Q: The target is the nitrite reductase small subunit NirD from Neiella, and the binder is a nanobody. Both chains are numbered sequentially from their first residue.

Target sequence: MSDSWISVCDESVLVPDTGICAKVGEDHVAIFKVAGSGDLFAISNICPFGNASVLSRGLIGEVDGQLYVASPLLKQRFRLNDGVCLDDESITIATYPVRVSDGQVEIAA

Starting binder sequence: QVQLVESGGGVVQTGDSLMLSCTVSGHTSGIYPMGWFRQTPRKQREFVAAINAYSTSAIYGNSVKGRFTVSRDNAKNMVYLRMNSLKPEDTAVYFCAVIRRGYGRLTEPESYDYWGQGTQVTVSS

Backbone model:
């Protein structure tokens, strides 16, 4: 059905290789901008290992050519493109389409 | 409210194949993991298969691994369960479910926020 794009912040708020947390509806969404490429990723901010809204504070890494964020809690790694936990594939987090349009970071809702 | 509707169930013979479909409707703000579970009258729901949001990873229960395949079509908001080499033991009501809150463990029923009403699969010997 209709996905509408929701503006969450000005593009300039995104600092490369760091994350921000935005509330989209009832969801806590972590948004990352990758240094160099400028690629954007949006995932659930909730780390399932502590049920805490913390993933935007995690560190970005790479394994086998794929980017992940390491949770600040115990460094569990979540792949940015699909939300799968690299340390336990039975655990996953949501991902969200994200783009820049007219200088605004937008999430598909 | 999110609603899930399963289809494709029926009566088949041992060794046959079936494909179940699950349609998700209602408001969504993201692409969420989905799973298949099954239940017989005197047992708790058994994990069958689950797939992540972008179909890059799927997990299967031990009793169906190698015979069942889960897939999804995000453009149509559908998830599928292809069941090959069916056995009488696969007879059950099959349910699809979604993790709408945006995180969870794919194998645990408690991680899933919304459930379909189920579709019956009966495998005759």

All structures here are computed models, and every gain or loss in binding is a prediction, not a measurement. Start in CDR2, with N52M. Is predicted binding gained or reduced?

A: Reduced, and by a large margin in the predictions. In the starting design, the binder's N52 hydrogen-bonds the target's D82 and rests against V84, both in a loop. With M52 the model no longer settles on a trustworthy arrangement, so no replacement contacts can be read. A likely reason is polarity: methionine has no amide to offer D82. N52 stays.

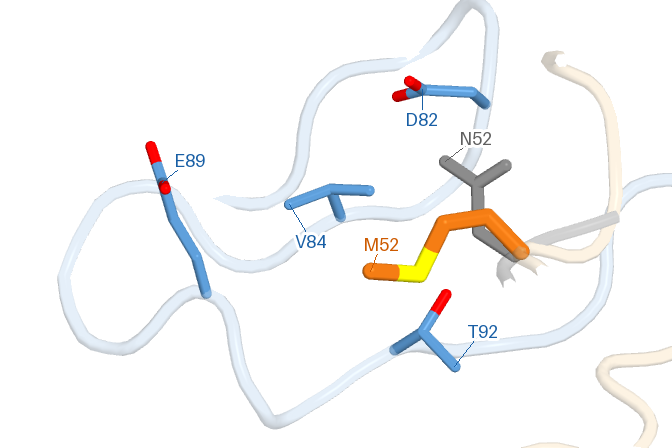
Close-up of N52M, with the old side chain in gray, the new one in orange and the target's D82, V84, E89 and T92 in blue. Each close-up shows one of several predicted models, with close polar atoms joined by dashes; the discussion ignores those that don't recur across predictions.

Q: Next, CDR3. Is G104S harmful or helpful to the predicted complex with the target?

A: Harmful, according to the predictions. G104 lies in the middle of CDR3, where its backbone hydrogen-bonds the backbone of T92 on a target strand. Once serine is there, the modelled pose becomes too uncertain to say whether that pairing survives. Perhaps even a small side chain is unwelcome so close to the strand. The working design keeps G104.

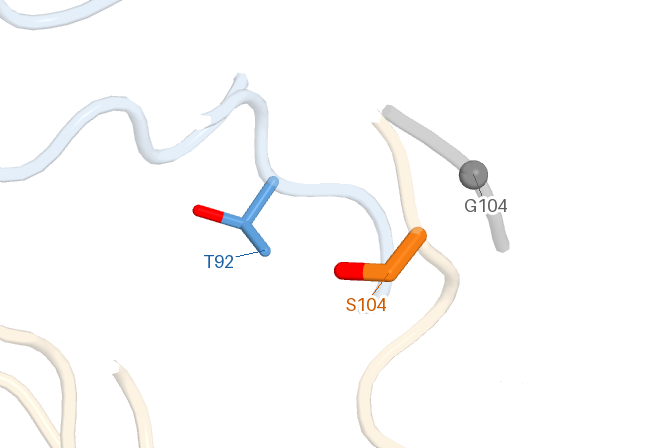
Close-up of G104S beside the target's T92.

Q: Now two mutations together, T56H+R105Y, one in CDR2 and one in CDR3. Gain, loss or no change in predicted binding?

A: Loss, as predicted. Before the change, the binder's T56 hydrogen-bonds D82, while R105 forms a salt bridge with D88, hydrogen-bonds S90 and lies against S90 and I91. The variant's interface can't be modelled with confidence, so neither H56 nor Y105 has contacts worth reading. Tyrosine is neutral and can't replace arginine's charge opposite D88, which may contribute, but the pair was tested together and the blame can't be divided. Neither mutation is kept.

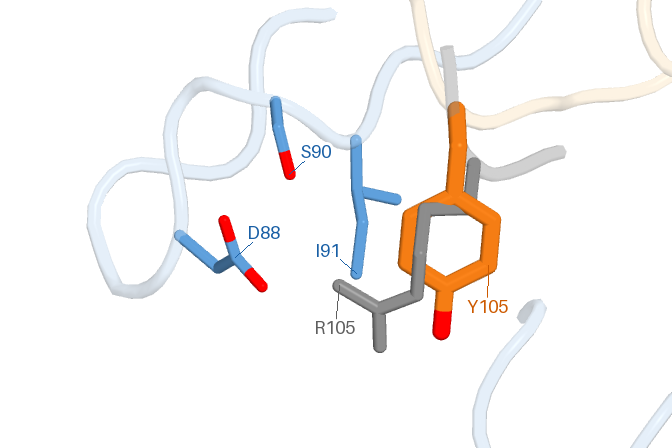
Close-up of R105Y, one of the two mutations, with the target's D88, S90 and I91.

Q: Take CDR1, with Y32W. Does the Y32W variant gain or lose predicted affinity for the target compared with the working design?

A: It loses predicted affinity. Y32 sits against A94, a small residue in a target loop. Tryptophan is also aromatic, but it is larger and lacks tyrosine's hydroxyl. The model gives no dependable position for W32, so the contacts don't show what goes wrong; its extra size is one possible cause. Y32 remains.

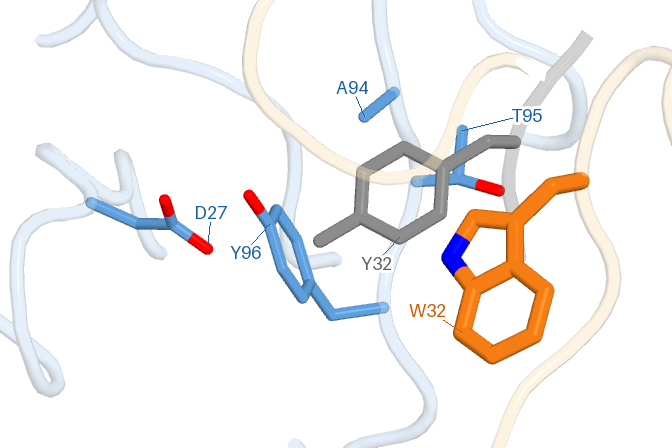
Close-up of Y32W with the target's D27, A94, T95 and Y96.

Q: Another pair: N52T+R105S, again joining CDR2 and CDR3. Does it compromise predicted recognition of the target?

A: No, predicted recognition is essentially unaffected. That is surprising given the contacts. T52 still touches V84 but loses the hydrogen bond to D82. S105 only grazes S90 and I91, with the salt bridge to D88 and the hydrogen bond to S90 both gone. Nearby, the binder's Y54 gives up its packing on N81 and D82 and its hydrogen bond to T95. The contact list suggests a weaker interface and doesn't explain the even result. With no predicted advantage, the pair isn't adopted.

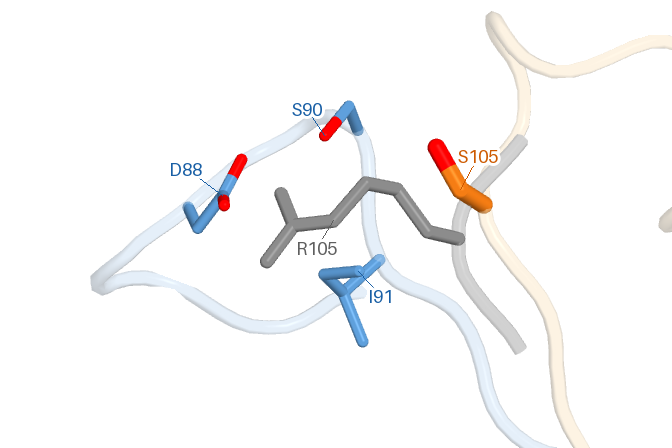
Close-up of R105S, one of the two mutations, with the target's D88, S90 and I91.

Q: Back to single changes, with G102L in CDR3. If this variant were built, would it be expected to beat the working design at binding the target?

A: Most likely, yes, if the prediction holds. G102 contributes a backbone-to-backbone hydrogen bond with A94. L102 keeps that bond and adds a side chain that packs against the target's D27. The plausible benefit is size: leucine covers some target surface that glycine leaves bare. G102L is carried forward, so the working design now has L102.

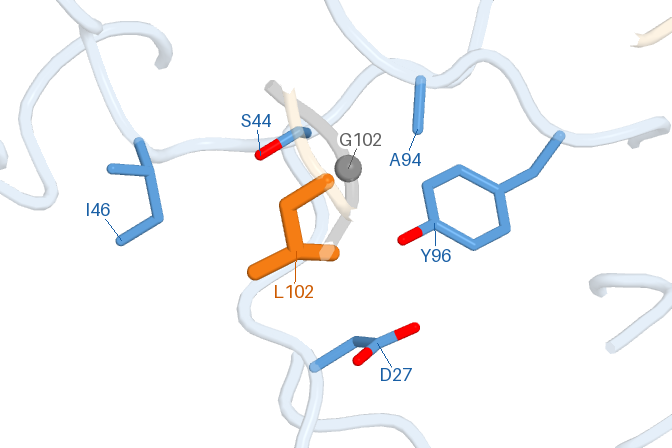
Close-up of G102L with the target's D27, S44, I46, A94 and Y96.

Q: With L102 in place, what about R105D? Is predicted binding gained or reduced?

A: Reduced, with a large predicted drop. R105 is the binder's positive partner for the negatively charged D88, and it also hydrogen-bonds S90 and packs on S90 and I91. Aspartate reverses the charge, putting a negative side chain where the target already has one. The model finds no reliable interface for the variant, and repulsion between like charges is a reasonable explanation. R105 is retained.

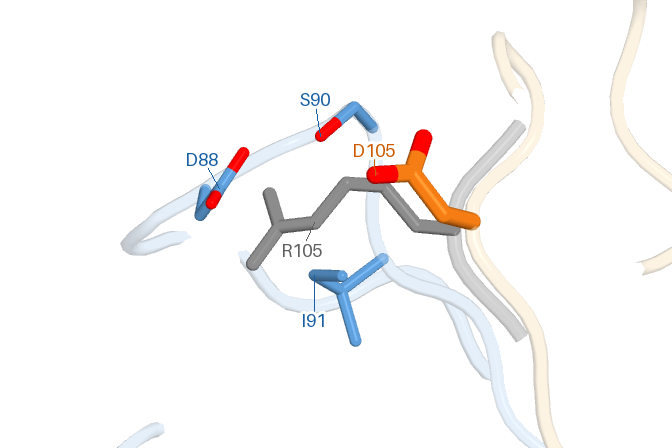
Close-up of R105D with the target's D88, S90 and I91.

Q: Return to the neighboring glycine, this time with G104L. Harmful or helpful to the predicted complex?

A: Harmful, and the predicted loss is large. The starting point is the same backbone pairing between G104 and T92. Leucine brings much more bulk than the serine tried earlier, and again the model can't place the interface with confidence. Taken together, the two variants suggest that this position has little room for a side chain, though neither yields a pose that shows the clash directly. G104 stays.

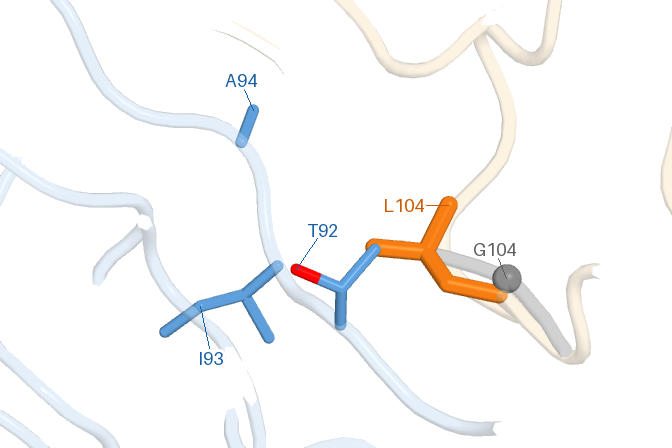
Close-up of G104L with the target's T92, I93 and A94.

Q: In CDR2, consider Y54N. Gain, loss or no change in predicted binding?

A: Gain, by prediction. Y54 packs on N81 and D82 and hydrogen-bonds T95. N54 keeps the bond to T95 and the packing on N81, and adds two hydrogen bonds with N81: one from the binder's own backbone, and one from the asparagine side chain to N81's backbone. Around it, N52 now packs on D82 and S55 hydrogen-bonds D82, while T56 loses its bond to D82 and L102 its contact with D27. A compact, polar amide seems to suit this polar loop better than a large ring. Y54N joins G102L in the working design.

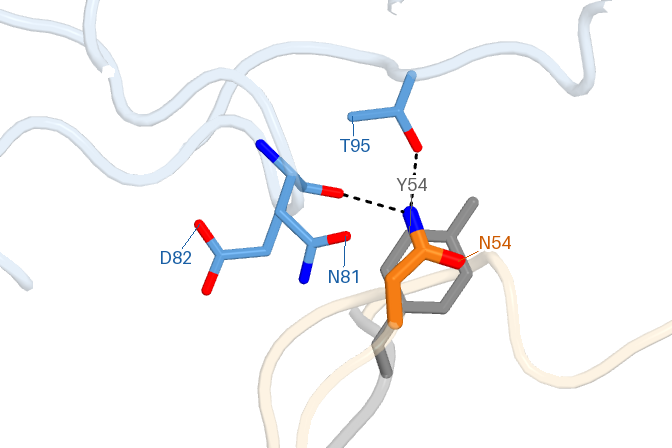
Close-up of Y54N with the target's N81, D82 and T95.

Q: Now T28I, at the start of CDR1. Does the variant gain or lose predicted affinity relative to the working design?

A: It loses predicted affinity, and heavily. Yet T28 has no lasting contact with the target, and I28 merely brushes M1. The other shifts are small: N54 gains packing on D82 but loses its backbone hydrogen bond to N81, and A53 no longer packs on D82. These changes seem too modest for so large a predicted loss, so the cause remains unclear. T28 is kept.

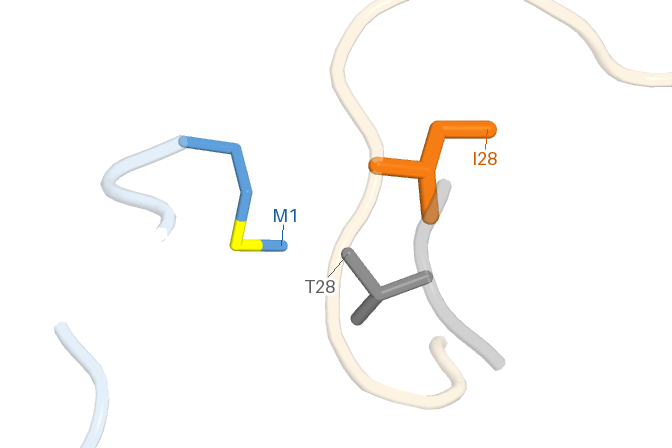
Close-up of T28I, with the old binder laid onto the new pose, near the target's M1.

Q: Position 52 again, with N52R. Does it compromise predicted recognition of the target?

A: Yes, predicted recognition is compromised. In the working design N52 packs on D82 and V84. R52 still packs on V84 and its side chain hydrogen-bonds the backbone of E89, but it also comes close to R79, another positive charge. Meanwhile S55 loses its hydrogen bond to D82 and I59 its packing on S90. Arginine's greater length may disturb these neighbors, so one new bond doesn't make up for what is lost. N52 stays.

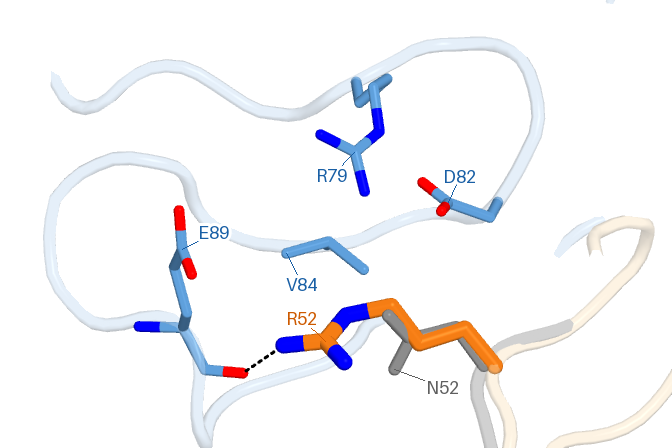
Close-up of N52R with the target's R79, D82, V84 and E89.

Q: In CDR1, I31A trims a side chain. Would this variant be expected to beat the working design at binding the target?

A: Probably not; the prediction has it falling short. I31 hydrogen-bonds T95 through its backbone and packs its side chain on P97. A31 only skims T95. Alanine is much smaller, so losing apolar contact with P97 is a sensible explanation. The working design keeps I31 for now.

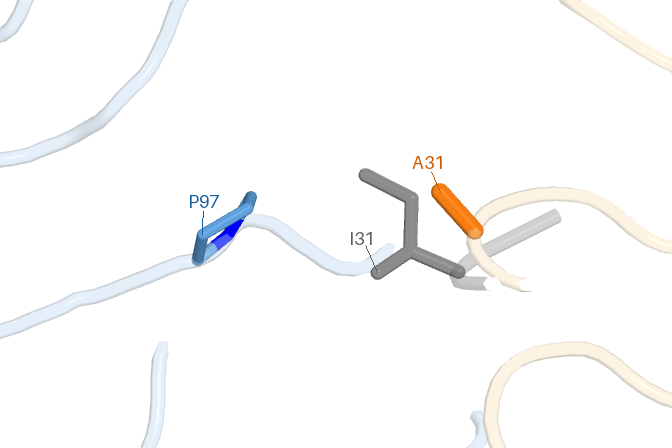
Close-up of I31A beside the target's P97.

Q: Two CDR3 mutations next, R100K+L102G. Is predicted binding gained or reduced?

A: Reduced, with a large predicted loss. R100 has no steady contact with the target, and lysine would preserve its positive charge. L102 pairs with A94 through its backbone, and the return to glycine removes the side chain that came with an earlier predicted gain. That makes L102G the natural suspect, but the two mutations were not separated, and the variant has no dependable pose to settle the matter. R100 and L102 both stay.

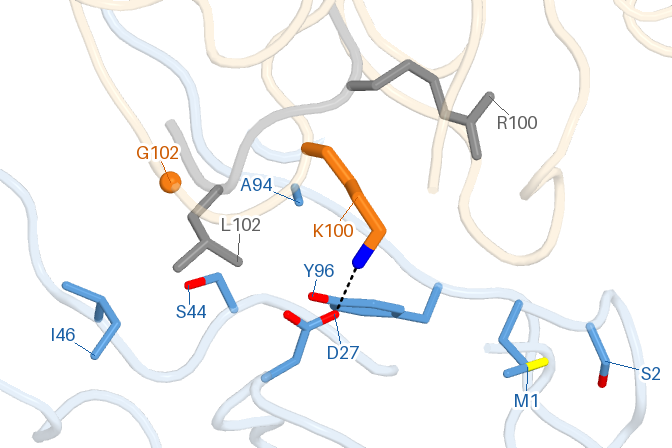
Close-up of R100K and L102G with the target's M1, S2, D27, S44, I46, A94 and Y96.

Q: Another pair, I31A+L102P, spans CDR1 and CDR3. Harmful or helpful to the predicted complex?

A: Helpful, the predictions say. A31 gives up the backbone bond to T95 and the firm packing on P97, leaving only light touches on both. P102 keeps the backbone hydrogen bond with A94 and packs on I46. Elsewhere, S55 adds packing on D82 and Y103 adds packing on N51. Since I31A alone was predicted to hurt this same working design, the benefit probably depends on L102P, perhaps through apolar contact between proline and I46. L102P was never tested by itself, however. Both mutations are carried forward, alongside Y54N.

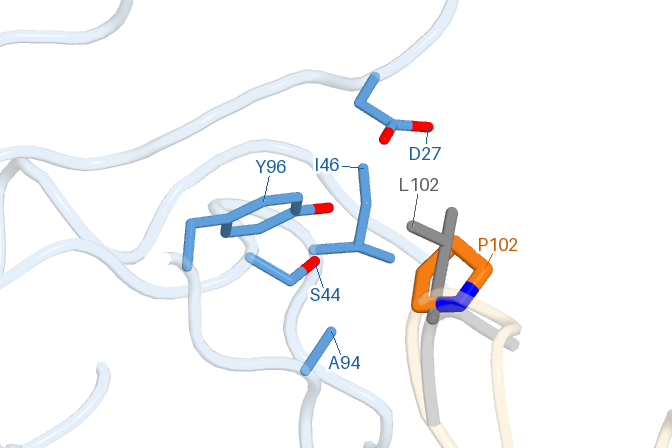
Close-up of L102P, one of the two mutations, with the target's D27, S44, I46, A94 and Y96.

Q: T28I can be tried again on this new background. Gain, loss or no change in predicted binding?

A: No change to speak of in the prediction. Neither T28 nor I28 makes a steady contact with the target here, which fits a neutral result. The same mutation was predicted to be very damaging on the previous working design, so its effect seems to depend on the background, and the contacts don't reveal why. T28 is left in place.

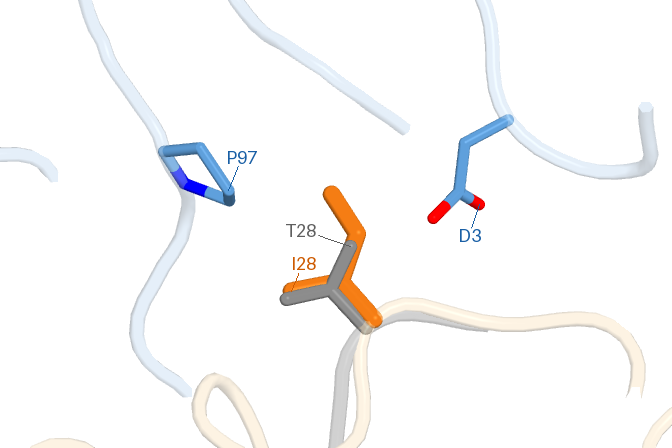
Close-up of T28I with the target's D3 and P97.

Q: What of N52R+A53G, adjacent mutations in CDR2? Does the variant gain or lose predicted affinity compared with the working design?

A: It loses a great deal of predicted affinity. R52 again packs on V84 and hydrogen-bonds the backbone of E89, but it lacks N52's packing on D82. A53 had only light contact with N81, D82 and T95, and G53 has nothing steady. The neighbors suffer too: N54 loses both hydrogen bonds with N81, and I59 stops packing on S90. A long arginine may again be upsetting CDR2, but the share due to A53G is unknown. Neither is adopted.

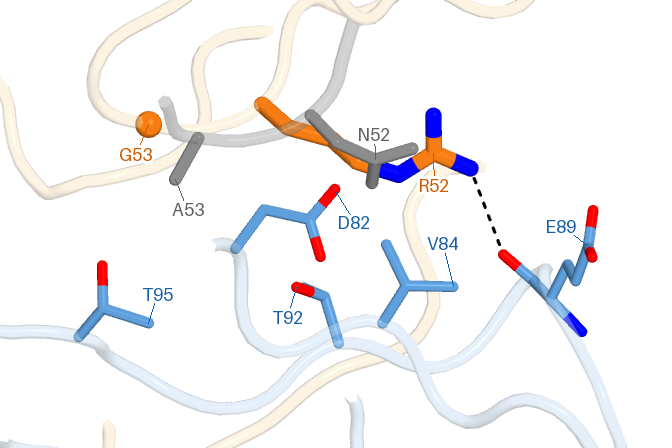
Close-up of N52R and A53G with the target's D82, V84, E89, T92 and T95.

Q: Does Y103T, in CDR3, compromise predicted recognition of the target?

A: Yes, predicted recognition is compromised. Y103 packs on I46, P48, N51 and I93 and hydrogen-bonds N51. T103 still reaches I46, P48 and I93 but loses both interactions with N51. In addition, N54 drops its backbone hydrogen bond to N81, and P102 its packing on I46. Threonine is smaller and has no aromatic ring, so it probably fills this patch less well. Y103 stays.

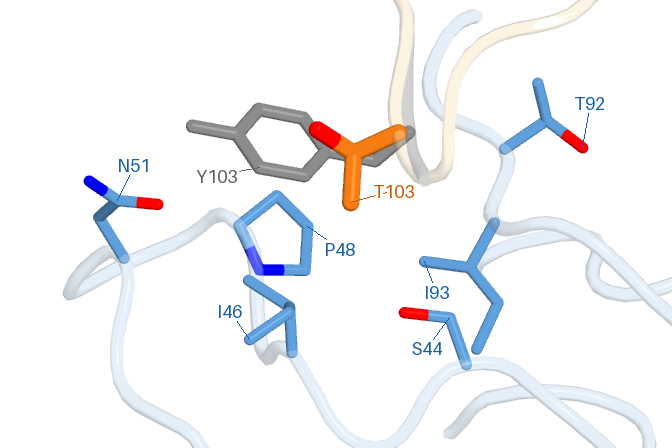
Close-up of Y103T with the target's S44, I46, P48, N51, T92 and I93.

Q: And L106W, toward the end of the CDR3 contact stretch? Would it be expected to beat the working design at binding the target?

A: Probably not; it is predicted to fall far short. Locally the variant looks sound: W106 keeps the backbone pairing with S90 and the packing on S90 and T92, and adds I91. T56 even gains a hydrogen bond to D82. But N52 loses V84, and N54 loses its backbone bond to N81 and its bond to T95. Tryptophan's bulk may be pushing CDR2 away from its own contacts. L106 is kept.

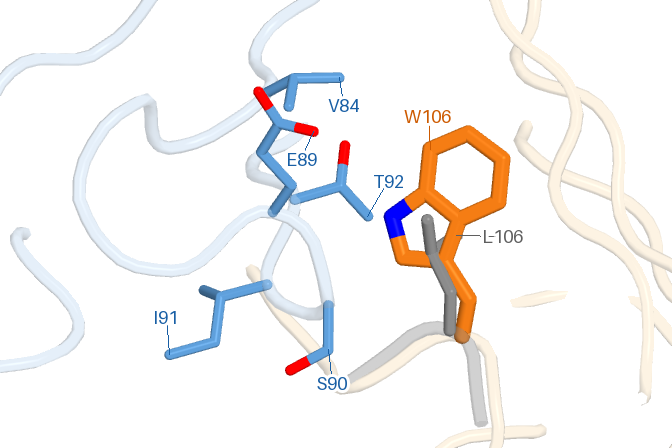
Close-up of L106W with the target's V84, E89, S90, I91 and T92.

Q: Which design is the overall best, then?

A: The one carrying I31A, Y54N and G102P relative to the start, position 102 having passed through leucine on the way. It is predicted to bind far better than the starting design, and its modelled interface is confident.

Final binder sequence: QVQLVESGGGVVQTGDSLMLSCTVSGHTSGAYPMGWFRQTPRKQREFVAAINANSTSAIYGNSVKGRFTVSRDNAKNMVYLRMNSLKPEDTAVYFCAVIRRPYGRLTEPESYDYWGQGTQVTVSS

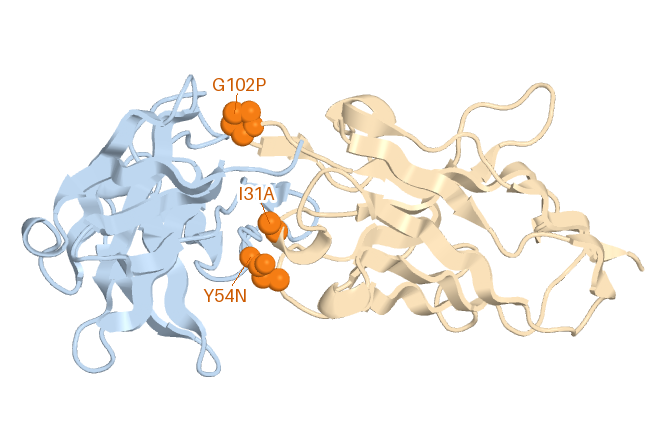
The whole final complex, with the target in pale blue, the binder in pale orange and the side chains that differ from the start as orange spheres.

Q: What does this target want from a binder?

A: The predictions favor a CDR3 that runs along the target's edge, with the backbones of residues 102, 104 and 106 pairing with A94, T92 and S90. Position 104 should stay glycine, since both serine and leucine were predicted to hurt. Position 106 suits a mid-sized apolar leucine; tryptophan kept the local contacts but came with losses in CDR2. At 102, a modest apolar side chain is favored over glycine: leucine helped by itself, and proline helped alongside I31A.

Position 103 wants tyrosine, whose ring covers I46, P48 and I93 and which also bonds N51. Position 105 favors a positive charge facing D88, and a negative one should be avoided. Arginine may not be indispensable, though, because R105S paired with N52T came out even.

In CDR2, the loop around N81, D82 and T95 favors compact polar side chains. Asparagine at 54 improved on tyrosine, and asparagine at 52 is a better choice than methionine or arginine, while threonine was tolerated there alongside R105S. In CDR1, tyrosine at 32 is preferred to tryptophan. Alanine at 31 looks acceptable only in company with P102, and isoleucine at 28 is a gamble that depends on the background.

Above all, the predictions advise against adding bulk where the chains already sit close, and against judging a mutation by its own contacts alone, since several of the losses appeared in neighboring residues.